Reshaping an antibody against an E3 ubiquitin ligase

Our target is an E3 ubiquitin-protein ligase from a bilaterian animal, possibly just one domain of it. Its site combines a greasy patch around L34, V46 and M48, a strand carrying H71, R72 and R73, and loops around T106 and N123.

The target sequence is: MQIKPVCPICGEVYGTMWGAQPEGTMEWKVDPHLPLPGYERHGTIVVMYDFPDGIQTSNHPNPGRRYYGCHRRAYLPNTAEGMEVCRLLHKAFQTKLLFTVGQSVTTGMDNCVIWNDIHHKTNTHGGPTNHGYPDPDYLRRVKEELAVKGITTL

The starting antibody variable domains are: VH: EVQLVESGGGLVQPGGSLRLSCAASGFYLVVYDIHWVRQAPGKGLEWVASIDPFDDKTSYADSVKGRFTISADTSKNTAYLQMNSLRAEDTAVYYCARDGDPDEDDNPNYKTLAYWGQGTLVTVSS VL: DIQMTQSPSSLSASVGDRVTITCRASQSDRIVVAWYQQKPGKAPKLLIYSDKKLYSGVPSRFSGSRSGTDFTLTISSLQPEDFATYYCQQGLIPLTFGQGTKVEIK

Structure prediction before any mutation:
Amino acid sequence: MQIKPVCPICGEVYGTMWGAQPEGTMEWKVDPHLPLPGYERHGTIVVMYDFPDGIQTSNHPNPGRRYYGCHRRAYLPNTAEGMEVCRLLHKAFQTKLLFTVGQSVTTGMDNCVIWNDIHHKTNTHGGPTNHGYPDPDYLRRVKEELAVKGITTL
Amino acid sequence: EVQLVESGGGLVQPGGSLRLSCAASGFYLVVYDIHWVRQAPGKGLEWVASIDPFDDKTSYADSVKGRFTISADTSKNTAYLQMNSLRAEDTAVYYCARDGDPDEDDNPNYKTLAYWGQGTLVTVSS
Amino acid sequence: DIQMTQSPSSLSASVGDRVTITCRASQSDRIVVAWYQQKPGKAPKLLIYSDKKLYSGVPSRFSGSRSGTDFTLTISSLQPEDFATYYCQQGLIPLTFGQGTKVEIK
Repeated sequence: MQIKPVCPICGEVYGTMWGAQPEGTMEWKVDPHLPLPGYERHGTIVVMYDFPDGIQTSNHPNPGRRYYGCHRRAYLPNTAEGMEVCRLLHKAFQTKLLFTVGQSVTTGMDNCVIWNDIHHKTNTHGGPTNHGYPDPDYLRRVKEELAVKGITTL
Repeated sequence: EVQLVESGGGLVQPGGSLRLSCAASGFYLVVYDIHWVRQAPGKGLEWVASIDPFDDKTSYADSVKGRFTISADTSKNTAYLQMNSLRAEDTAVYYCARDGDPDEDDNPNYKTLAYWGQGTLVTVSS
Repeated sequence: DIQMTQSPSSLSASVGDRVTITCRASQSDRIVVAWYQQKPGKAPKLLIYSDKKLYSGVPSRFSGSRSGTDFTLTISSLQPEDFATYYCQQGLIPLTFGQGTKVEIK
């Protein structure tokens, strides 16, 4: 059972928030030669998430049933702020906040590892409507999303 | 503006070797999976191999395992298919293809071939 | 490997006809299907992905659906440019295609 450490009046997080993310791995590598629109003189931090298939727990919609894993990739500019966001995402990953088990909106399939509510850039291009760059406010927005979950610097 | 151009096809004897190239433009190869799909004359489509150029993970159809090698050179934005020990049944038009861009909740384990080259013909004949 | 059994292998139809092509998958879960159109001497073109999503630039007369292991491509009113061969494809590695359906002028 997960208890949310959120003040019901002001909404501030006063403890560690835990999500329903299944077991998986998060890795990242820098590609110094992959430019992102809006950051063309910088390389890219490529973030890789890997979730094997597994069994749902009491925190998931269908406990005891299988869930289907995934491999996901996301992109951040290789700047000081981009690396800061990468570290915040790592903290959120460790507290199980980035993914959950649910129904894929794209395919309609149940029992899938899907994104939770922290937005990632899954394309290098196409701007905000295509989950890509350029998007000059993205790093600020994702830090605000993470802060709502109690994930901040320090 | 996304383009894939295959080259390197031709006539080869059984047991011979051939290397196909897939030159990509309009996108960075390192970002997307690249696939080889073949089509024998008058026949349907058959998947051959796939590569993730970022980490060089590869997969092969059983019909080509041990004989074919897919690779990528991200500095040249080009993928390759090395075909060894060729057989008559390898005669086909060979296409390279790229995945489409994912939707927001798209599960990337499922491969959809949104972009295709024009193909290059490989003929294996005595 | 997941087998995709496509039917019919060919059909004859007139402009304006409703055309239905079916693929059956050999397993009931984890299957997501794409549909492709191929004209002679050309590479395949993506029509439908994720069972029923219309790819960009594809006319709305094309639609996809699924029921269990059965996947269907429908052309609601056949046009002259739709005479081609159609393939289904399931999206898990190792990728597999149906055998194809040739749509011909009656």

Numbering runs sequentially along each chain. Antibody residues are marked heavy or light, and all others are the target's. Every structure and outcome here is a computed estimate, and none is measured. Each trial modifies the best design so far, the incumbent.

Trial 1 swaps heavy V to W at position 31, F to Q at 54 and E to T at 104. Together they make for a worse predicted binder. Heavy W31 reaches P35, P37 and H125 but gives up L34, while heavy T104 still rests on H131. Heavy Q54 hydrogen-bonds to R73 and Y75, abandoning the ring's packing against K29, V46 and M48. Uncovering that greasy patch may be costly, though we cannot separate the three swaps.

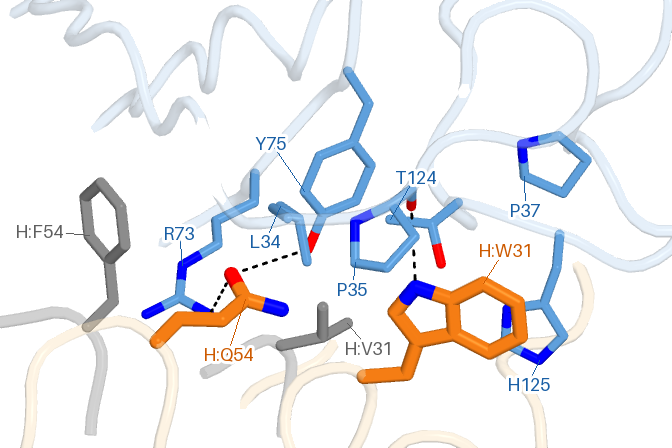
Heavy V to W at 31 and F to Q at 54 near L34, P35 and R73, with old side chains gray, new ones orange and target residues blue. Only one of the repeated predictions is pictured each time, with dashes for its possible hydrogen bonds; a bond that most other predictions lack is treated as absent in the text.

Trial 2 swaps heavy P to S at position 102, giving a stronger predicted hit than the incumbent. Proline only grazes T122 and N123, whereas serine makes a backbone hydrogen bond to N123. A small polar residue without proline's rigid ring may let this third heavy loop settle against the target. We keep it.

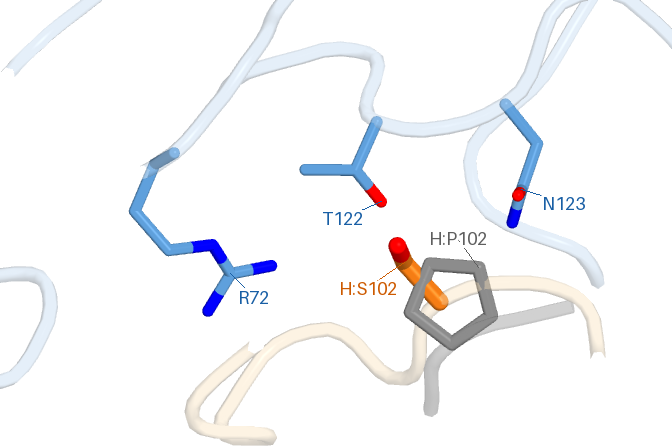
Heavy P to S at 102, beside T122 and N123.

In trial 3, with heavy N to R at position 109, the complex is predicted to form less readily. Arginine gains a salt bridge to D53 and keeps a bond to the G69 backbone, but loses C70 and the bond to the H71 backbone. The shorter amide apparently suits this strand better.

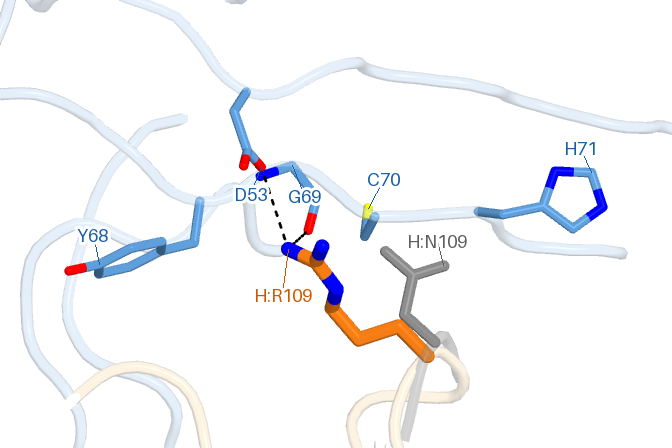
Heavy N to R at 109, with D53, G69, C70 and H71.

Trial 4 swaps heavy V to A at position 31, which seems to hurt predicted binding. Valine packs between L34 and T124. Alanine loses both, and its backbone bond moves from R73 to Y75. Since tryptophan also loses L34, this spot may want a medium-sized hydrophobic group.

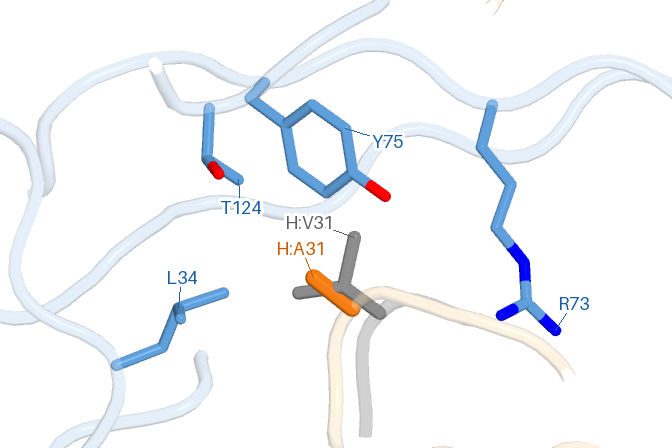
Heavy V to A at 31, among L34, R73, Y75 and T124.

Trial 5 swaps heavy V to G at position 31, D to E at 101 and E to Q at 104. The binder is predicted to grip far worse. In the incumbent, these positions touch L34 and T124, N123 and N130, and W115 and H131, respectively. The variant has no reliable placement, so contacts cannot tell us which swap matters.

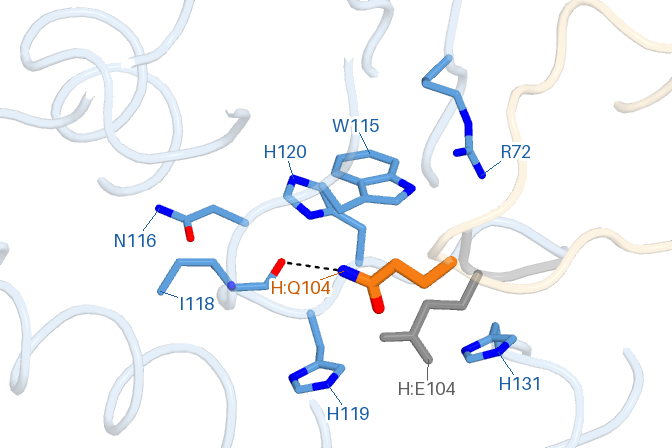
Heavy E to Q at 104, with R72, W115 and H131.

Trial 6 swaps heavy Y to H at position 32, D to N at 52 and D to Q at 105, making a worse predicted binder. Heavy 32 stays marginal and heavy 105 still lies against V105. Heavy N52 trades a salt bridge with R73 for hydrogen bonds to H71 and R73. That lost charge is a plausible culprit, although heavy D33 picks up a bridge to R73.

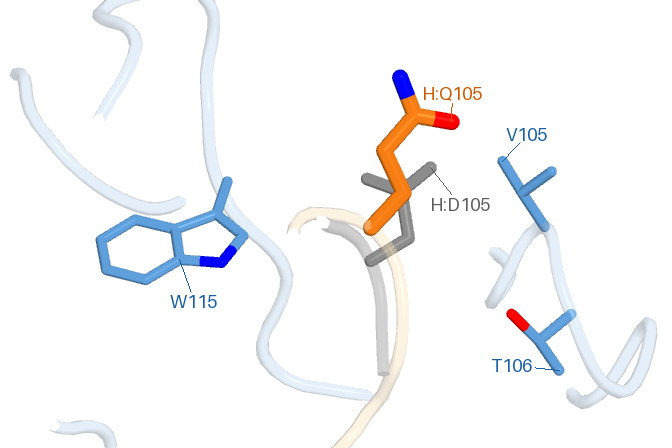
Heavy D to Q at 105, near V105, T106 and W115.

Trial 7, heavy Y to M at position 28, gives a weaker predicted hit. Tyrosine covers both L34 and P35, while methionine holds only L34. Aromatic rings stack well on proline, which may explain the difference.

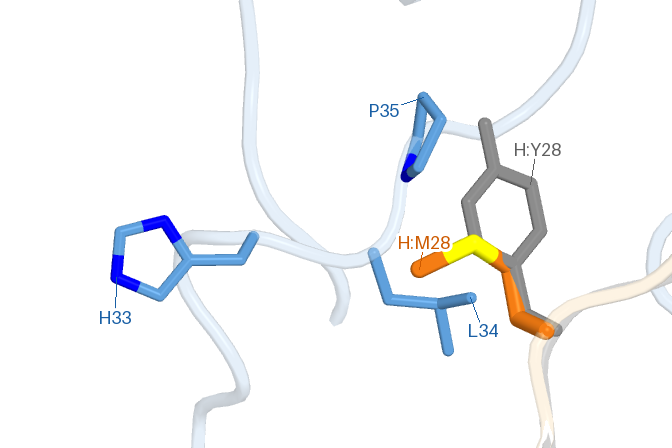
Heavy Y to M at 28, beside L34 and P35.

In trial 8, with heavy D to G at position 106, the complex is predicted to form more readily. Aspartate's backbone bonds to R72 and T106 go, and glycine makes only glancing contact. Elsewhere some backbone bonds disappear, but heavy S102 engages T122 and heavy F54 meets R73. Perhaps glycine lets the loop reseat, since its own contacts do not explain the gain. This becomes the incumbent.

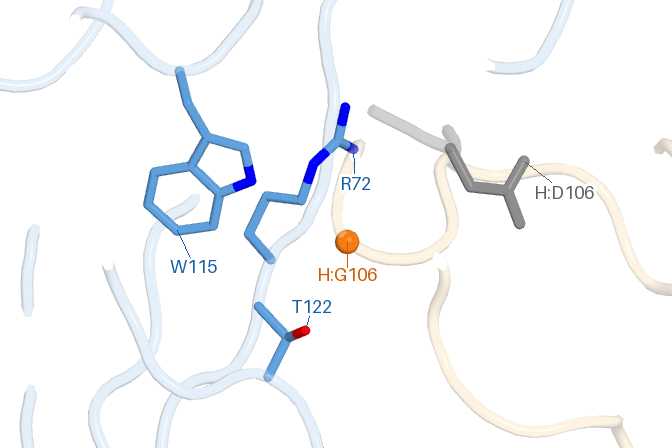
Heavy D to G at 106 near R72, W115 and T122, with the old binder laid onto the new pose.

Trial 9 swaps heavy D to A at position 33, N to D at 107 and P to T at 108, which seems to help predicted binding. Heavy 33 makes no steady contact either way, and heavy 107 stays peripheral. Where proline leans on R72, heavy T108 bonds twice to the H71 backbone and packs against R73. Heavy D105 also gains a salt bridge to R72. Pairing with the target's strand is an attractive explanation, but the credit is shared, and all three swaps carry forward.

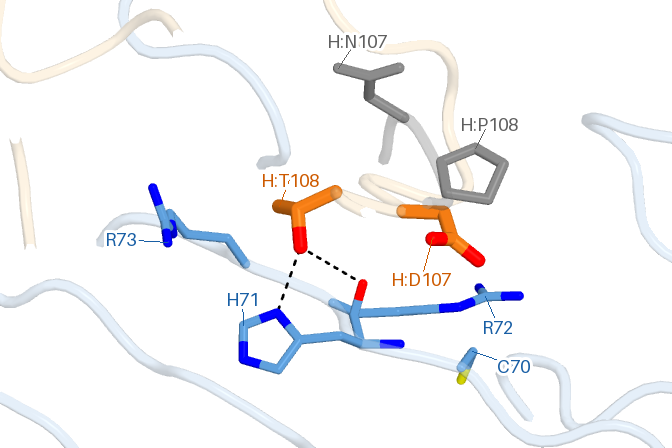
Heavy P to T at 108 and N to D at 107 along C70 to R73, with the old binder laid onto the new pose.

Trial 10 swaps heavy D to Q at position 52, heavy G to Q at 106 and light V to L at 32. The predicted grip is far worse. Heavy Q52 loses the salt bridge to R73. Heavy G106, by now paired backbone to backbone with R73, gives way to a glutamine whose backbone bonds to R72. Light 32 stays on T107. Losing both holds on R73 may be the trouble.

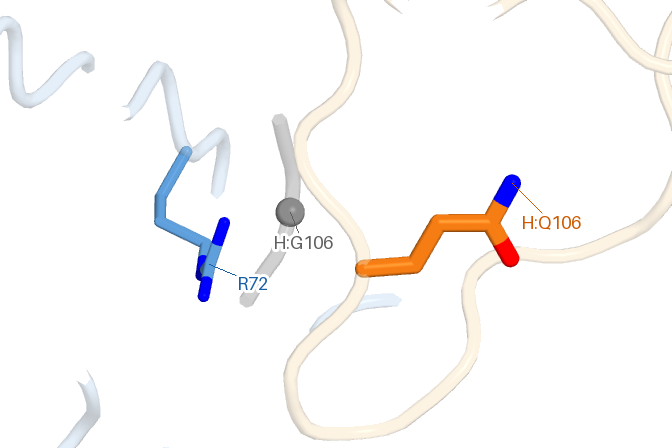
Heavy G to Q at 106 beside R72, with the old binder laid onto the new pose.

Trial 11 swaps heavy D to Y at position 103, heavy Y to L at 110 and light I to L at 31, making a far worse predicted binder. Heavy D103's bonds to T106 and T122 vanish, and heavy L110 only brushes T106 and T107, where tyrosine packs. Light L31 adds little contact. Either heavy swap could be loosening the loop.

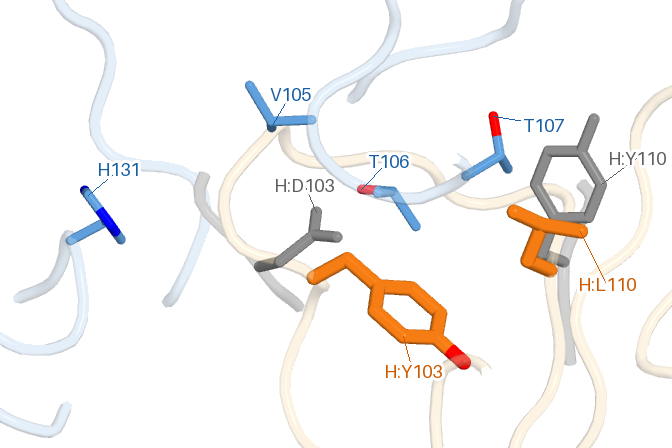
Heavy D to Y at 103 and Y to L at 110, around V105, T106, T107 and H131.

Trial 12, heavy E to N at position 104, gives a weaker predicted hit. Asparagine keeps the backbone bond to W115 and adds a hydrogen bond to H131, but no longer packs against V105. Glutamate's reach or charge may matter more than the extra bond.

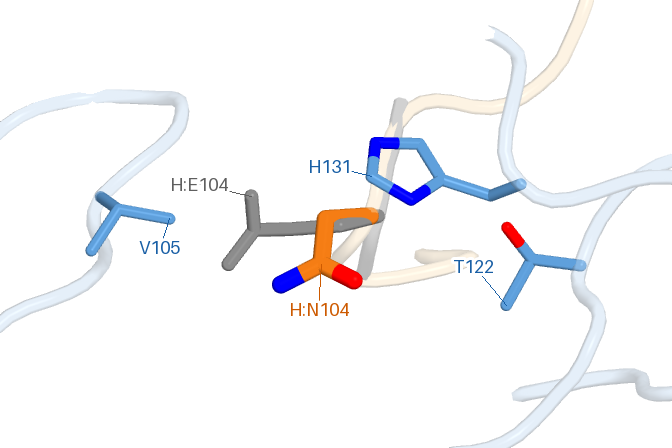
Heavy E to N at 104, with V105, T122 and H131.

In trial 13, with light V to L at position 32, the complex is predicted to form about as readily. Leucine keeps T107 and adds T106, while heavy Y110 loses T106, so the changes may cancel. The incumbent stays, and trial 10's loss now points toward its heavy swaps.

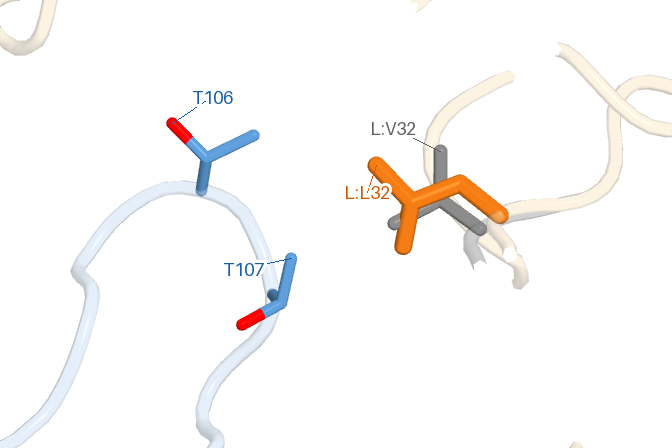
Light V to L at 32, against T106 and T107.

Trial 14 swaps heavy S to A at position 102, heavy D to Y at 103 and light V to I at 32, which seems to hurt predicted binding badly. Heavy A102 loses serine's bonds to T122 and N123. Heavy Y103 rests on T106 without aspartate's hydrogen bonds, and light I32 keeps T107. Both trials with heavy Y103 fare far worse, though neither isolates it.

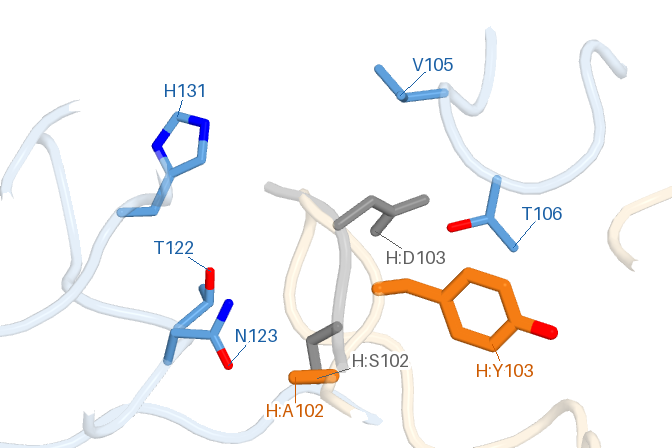
Heavy D to Y at 103 and S to A at 102, near T106, T122 and N123.

The best design is therefore the one from trial 9, carrying heavy A33, S102, G106, D107 and T108. It is predicted to bind far better than the start, with a confidently modelled interface.

Its sequence is: VH: EVQLVESGGGLVQPGGSLRLSCAASGFYLVVYAIHWVRQAPGKGLEWVASIDPFDDKTSYADSVKGRFTISADTSKNTAYLQMNSLRAEDTAVYYCARDGDSDEDGDTNYKTLAYWGQGTLVTVSS VL: DIQMTQSPSSLSASVGDRVTITCRASQSDRIVVAWYQQKPGKAPKLLIYSDKKLYSGVPSRFSGSRSGTDFTLTISSLQPEDFATYYCQQGLIPLTFGQGTKVEIK

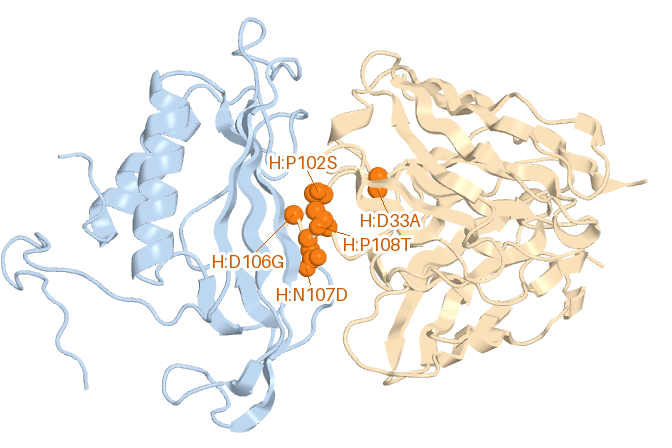
The whole final complex, target pale blue and binder pale orange, with side chains that differ from the start as orange spheres.

So what does this target want? The predictions favor an aromatic heavy Y28 and a medium-sized heavy V31 against L34 and its neighbors. They favor a third heavy loop that lies close, with serine at 102, glycine at 106, glutamate at 104 and a short amide at 109.

On evidence from grouped swaps only, they also favor heavy F54 on the greasy patch, acidic heavy D52 and D105 facing R73 and R72, and heavy T108 along the strand. The same goes for heavy D103 and Y110 around T106. Light 32 tolerates valine or leucine. The predictions argue against shrinking the hydrophobic contacts, neutralizing those acids, or crowding the loop with bulky side chains at heavy 103, 106 and 109.